# Designing a minibinder against a chemoreceptor zinc-binding domain protein

The target is a chemoreceptor zinc-binding domain-containing protein from Pseudomonadota.

Target sequence: MYAAHKGKYLLLLHFKLHHQLDWEENMNLDTWIDLLLKGEEAPLPMPKEELVLGGLPIDEAIKAHIAWRENWFQALREHNLTNYGCEQVSADNRCKVGQWIYGPGTEYHNYPEYELLRKKHAEFHQCAGEAVRLHEKGYFAEAIVITKRTLPELSSKVGHSFADLLEAVHNEPNKVDA

Starting binder: MSELKRELAEDFDEAEKVLIRAKKSNGGGGASREIRKELRKIKEAIVELSRKHSPPDFYDSLSDRQAELMFIAIKIIE

Predicted structure:
Amino acid sequence: MYAAHKGKYLLLLHFKLHHQLDWEENMNLDTWIDLLLKGEEAPLPMPKEELVLGGLPIDEAIKAHIAWRENWFQALREHNLTNYGCEQVSADNRCKVGQWIYGPGTEYHNYPEYELLRKKHAEFHQCAGEAVRLHEKGYFAEAIVITKRTLPELSSKVGHSFADLLEAVHNEPNKVDA
Amino acid sequence: MSELKRELAEDFDEAEKVLIRAKKSNGGGGASREIRKELRKIKEAIVELSRKHSPPDFYDSLSDRQAELMFIAIKIIE
């Protein structure tokens, strides 16, 4: 009985299996989205191939969105907006998520969840552009409220809208329209 | 120990006290004219602090909690 006697082989195998089982068995989709939004590693809530919409892995979409927001805020903080001018930031079609929304993602146009995702993502970019405009005019208190409160809330809504669309597609795949 | 962080803490402590009073006096009916007036004065003080400091200093000194309180205050003032 190796479990009771610290057998080298059985103890090591038992330890590895125990740690892996805790990650995978307790992950649901909404929790997984929340962890990705925080920039944390998370075990998958389902097989990786089921976490793809129109060729876009959802984890890659959320990671790209968060990286964009972080790079944008650093540019704002350092007052170096060469690549983040107000009009460029306000546009919702130039980032990776936006390119998907107006490209491959259009096959999901019959899902209400697609339109909600598009709207929340557009609202994110509009608010980010407003923060740039306020910052350029010296309204730093107003800009930082958008940055630290409004944008994280919108990022959460974008991330969970991806989850809602994924579930809708899994439940009613017939509505996809290439 | 920056003086900016101390001044922000004072203003936001005052704002939080006003928000607690607003919740106790009317949990769902909208803030009184007096509450909105008090919050507007505190907001104006914070805005003035933001204009006296560089963006990195101000942006780095504001906590996530303080940003949340400011967001709530702005919504009530509107």

All structures and binding outcomes here are computed predictions, with no experimental measurements behind them.

## Around the target's R77 and R149

Step 1 makes the replacement P56→K in binder helix 3, where proline rests against the target's R77. The variant is predicted to associate more readily than the starting design. Lysine still touches R77 and adds a salt bridge to the target's E78, which may outweigh the nearby like charge. This variant becomes the template, the best design so far, on which the next replacement is made.

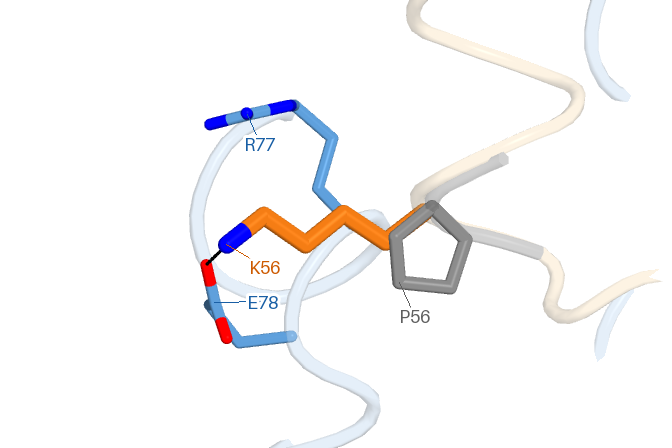
P56→K beside the target's R77 and E78, with the old side chain gray, the new one orange and target residues blue. Here and below, any dashes link polar atoms that lie close in one sampled model; only those that persist from model to model count as bonds in the text.

Step 2 tries E68→D in helix 4, where glutamate lies along the target's R149 and forms a salt bridge with it. Predicted affinity is lower, so the template stands. Aspartate keeps the bridge but loses the packing, probably because it is one carbon shorter. The binder's K56 also loses its salt bridge.

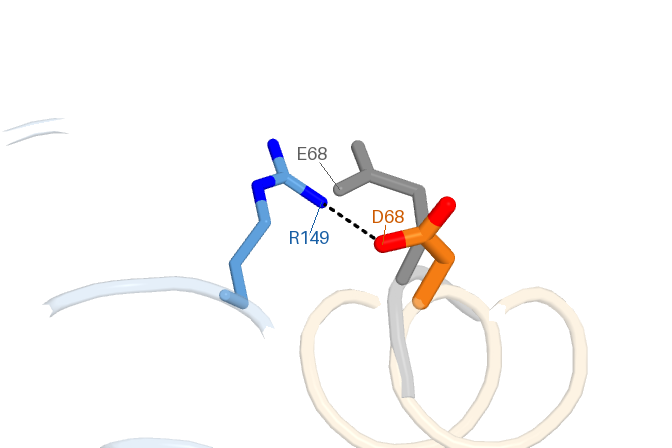
E68→D beside the target's R149.

Step 3 makes D60→E in helix 3, at an aspartate that pairs with the target's R77. This greatly weakens predicted affinity, and D60 stays. Glutamate keeps the salt bridge and adds packing, but its extra length brings negative charge near the target's E78, a plausible source of repulsion.

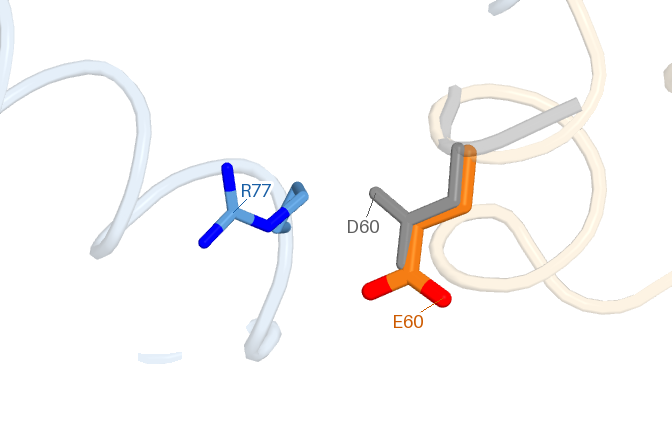
D60→E beside the target's R77.

## Along the target helix from F140 to K148

Step 4 introduces V47→E in helix 2, where valine only grazes the target's A141 and E142. The variant is expected to bind less tightly than the template and is set aside. Glutamate contacts the target's Y139 and A141 and hydrogen-bonds to the backbone from F140 to E142. Repulsion from E142 may cancel those gains, and the binder's K56 again loses its salt bridge.

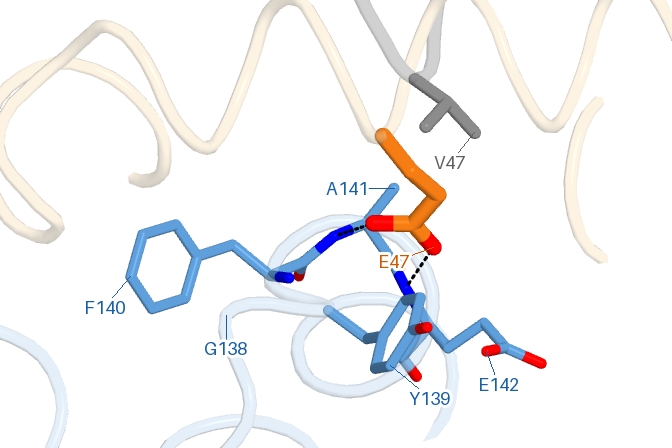
V47→E beside target residues G138 to E142.

Step 5 makes A67→K in helix 4, where alanine sits against the target's K148. Predicted affinity goes down sharply, so alanine remains. The complex cannot be modelled reliably, leaving no contacts to interpret. Crowding or repulsion between the lysines is only a guess.

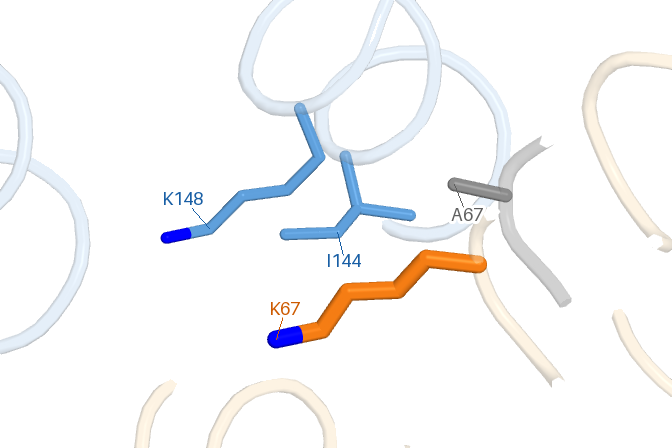
A67→K with the target's I144 and K148.

Step 6 tries F58→S in helix 3, where the ring leans on the target's F140 and A141. The variant is predicted to bind more strongly and becomes the template. Serine touches only F140, while the binder's K43 and V47 now meet the target's E142, and V47 also meets Y139. Removing the ring may let helix 2 settle closer. The gain comes even though the binder's K56 loses its salt bridge and L62 its backbone hydrogen bond.

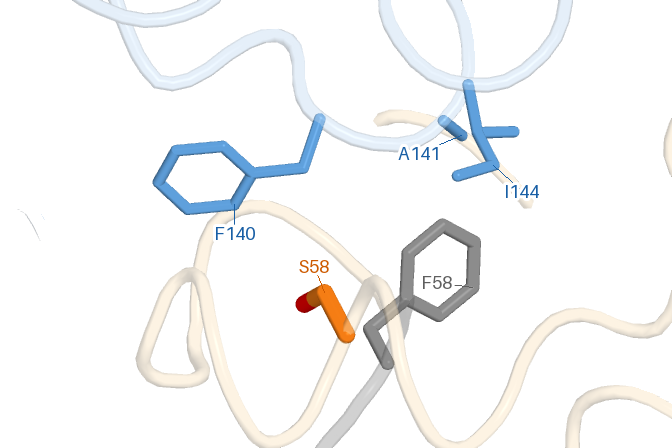
F58→S beside the target's F140, A141 and I144.

Step 7 places S50→Y in helix 2, where serine just brushes the target's F140 and A141. The variant is modelled to associate far less readily, and serine stays. Tyrosine lies against the target's F140 and I144, but the binder's K43 and V47 lose their recently gained contacts. The ring may prop helix 2 out of position.

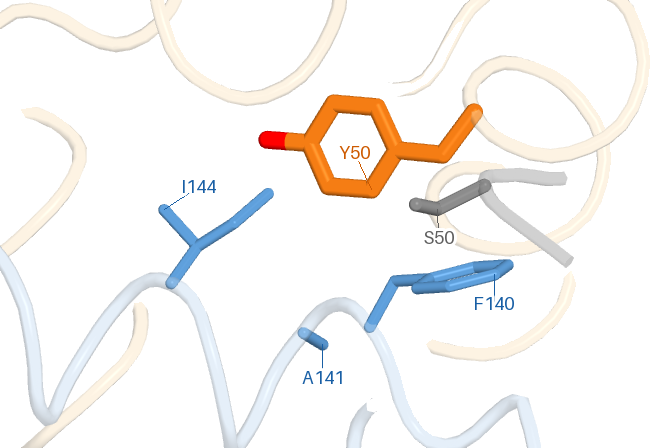
S50→Y beside the target's F140, A141 and I144.

## Binder helix 3 and the target's H135 and R77

Step 8 makes Y59→M in helix 3. The tyrosine nestles among the target's F73, L76, R77, H135, F140, A143 and I144, and hydrogen-bonds to H135. After the replacement, predicted affinity is much lower, so Y59 is kept. Methionine reaches only L76, R77 and I144. This largely hydrophobic pocket seems to need a broad ring with a polar tip, though the step cannot separate shape from hydrogen bonding.

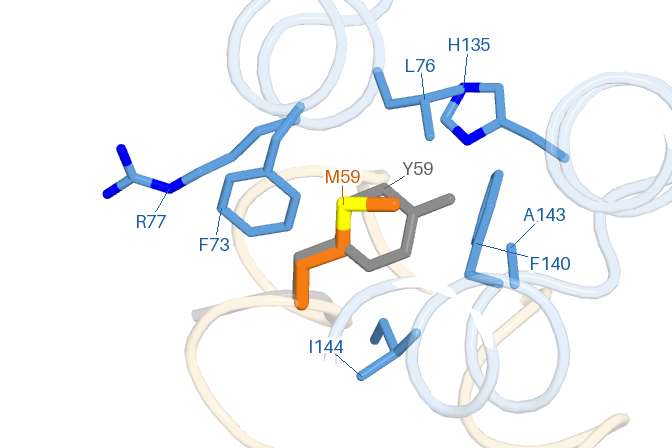
Y59→M among the target's F73, L76, R77, H135, F140, A143 and I144.

Step 9 tries D60→S next door, where aspartate both touches the target's R77 and pairs with its charge. The replacement severely weakens computed affinity and is dropped. Serine makes no lasting target contact, and the binder's K56 also lets go of R77. Together with step 3, this suggests that position 60 needs a negative charge on a short side chain.

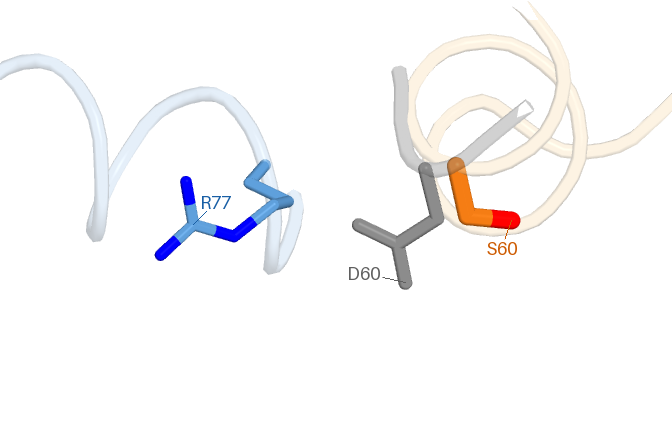
D60→S beside the target's R77.

## The binder's loop and helix 4

Step 10 introduces D64→H in helix 4, at an aspartate that forms a salt bridge with the target's K148. The variant is expected to bind far less tightly, leaving the template unchanged. Histidine, bulkier and mostly neutral, hardly reaches K148, so the lost charge pairing may contribute.

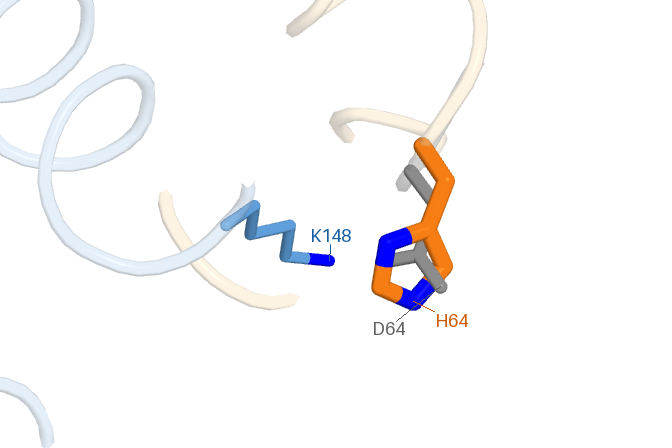
D64→H beside the target's K148.

Step 11 makes L62→I in the loop between helices 3 and 4, where leucine contacts the target's A141 and I144. Predicted affinity goes up, and this variant becomes the template. Isoleucine keeps those contacts, and the binder's backbone at I62 and Y59 now hydrogen-bonds to the target's K148. The binder's R51 gains a hydrogen bond to the backbone of target G138, and its M70 meets target A141.

Branching nearer the backbone may steady the loop in a favorable shape. Meanwhile, the binder's D64 loses its salt bridge to K148 and A67 its packing there. That bridge therefore appears dispensable in this arrangement, and its loss may not fully explain step 10.

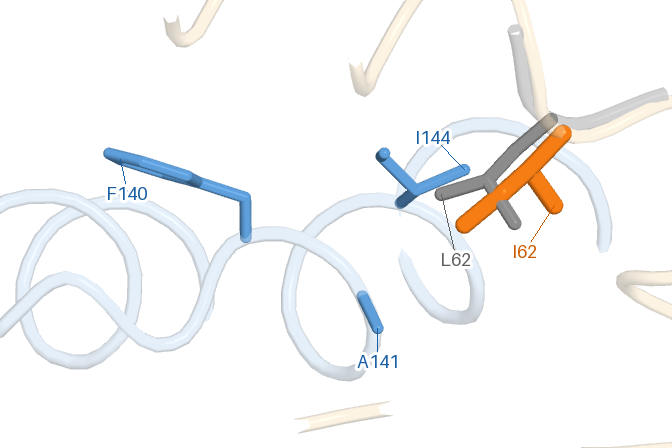
L62→I beside the target's F140, A141 and I144.

Step 12 tries F71→N in helix 4, where the ring covers the target's V145 and R149. The variant is predicted to bind much less strongly, so F71 stays. Asparagine touches the same residues, but a small polar amide probably covers their nonpolar surfaces poorly. The hydrogen bonds gained in step 11 also disappear, although the binder's D64 regains its salt bridge.

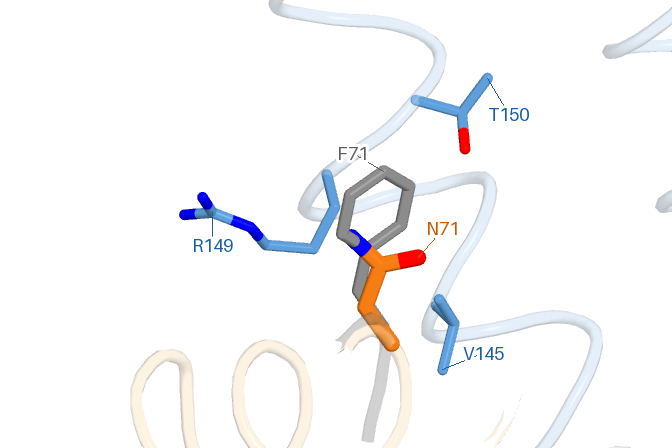
F71→N beside the target's V145, R149 and T150.

## The flanking contacts of helices 2 and 4

Step 13 makes S50→W in helix 2, where serine now hydrogen-bonds to the backbone of the target's A141. The variant is modelled to associate much less readily and is discarded. Tryptophan contacts the target's H79 and F140 but forfeits that bond. The binder's V47 loses its packing, and R51 its bond to the backbone of target K137. As with tyrosine, bulk here appears to displace helix 2.

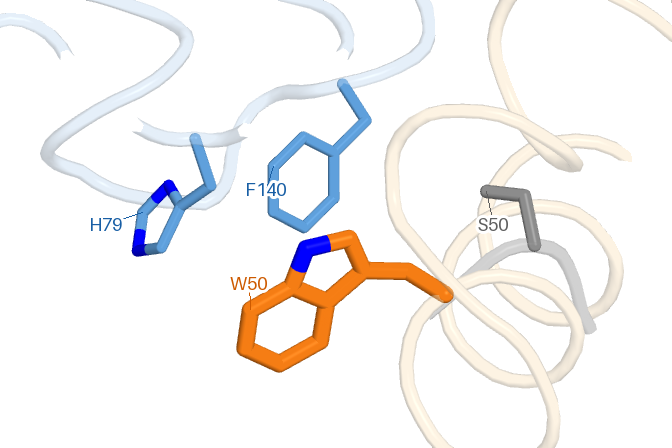
S50→W beside the target's H79 and F140, with the old binder laid onto the new pose.

Step 14 tries E68→Y in helix 4, where glutamate still packs and pairs with the target's R149. Predicted affinity is lower, so glutamate remains. Tyrosine keeps the packing without the salt bridge, the reverse of aspartate in step 2. The comparison suggests that glutamate is favored because it supplies both.

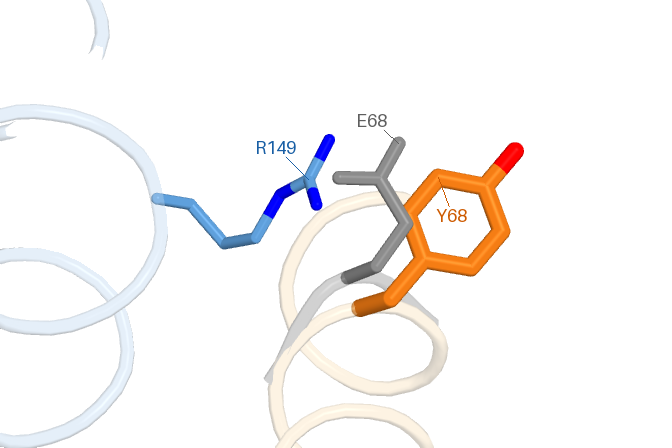
E68→Y beside the target's R149.

Step 15 introduces R51→L in helix 2. Arginine lies over G138 and Y139 in a target loop and hydrogen-bonds to the backbone of the target's K137 and G138. The replacement greatly weakens predicted affinity and is not kept. Leucine touches only G138, and the binder's S50 and Y59 lose hydrogen bonds as well. This stretch of target backbone probably favors a long hydrogen-bond donor, a role leucine's side chain cannot fill.

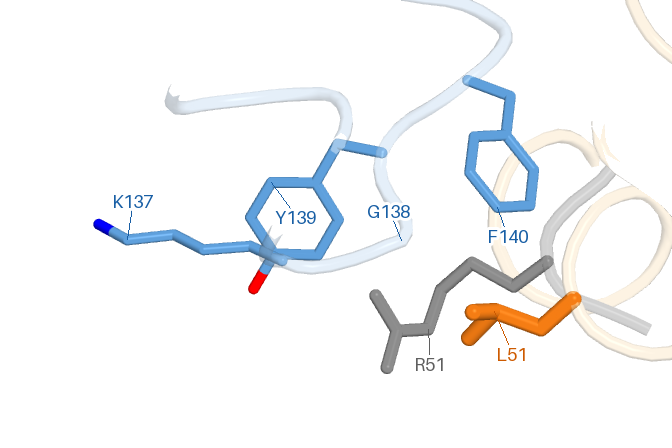
R51→L beside target residues K137 to F140.

## The interface as a whole

The best design carries P56→K, F58→S and L62→I, and is predicted to bind far better than the starting binder.

Final sequence: MSELKRELAEDFDEAEKVLIRAKKSNGGGGASREIRKELRKIKEAIVELSRKHSPKDSYDSISDRQAELMFIAIKIIE

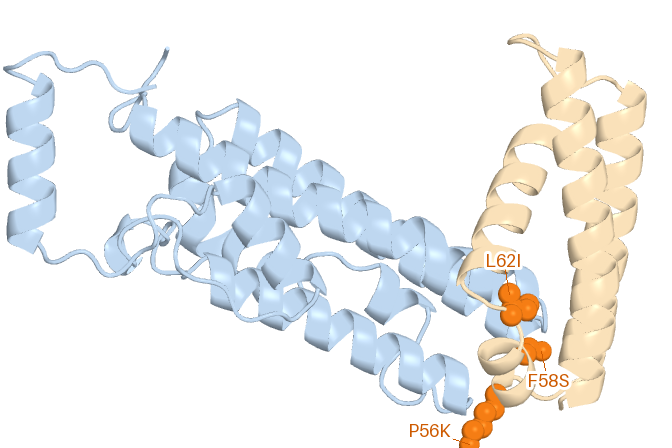
The final complex, with the target pale blue, the binder pale orange and the side chains that differ from the start as orange spheres.

The predictions favor a hydrophobic core of contacts, with the binder's Y59 in the pocket by target H135, its branched I62 against target A141 and I144, and its aromatic F71 over target V145 and R149. Around these, they favor acids of matched length, with the binder's short D60 at target R77 and longer E68 at target R149. On the binder, lysine is preferred to proline at 56 and aspartate to histidine at 64, though neither keeps its salt bridge in the final model.

Serines at binder positions 50 and 58 seem to leave room for its K43, V47 and hydrogen-bonding R51 to reach the target between K137 and E142. The predictions argue against large rings at 50 or 58, glutamate at 47 and lysine at 67, and against giving up the rings at 59 and 71 or the arginine at 51.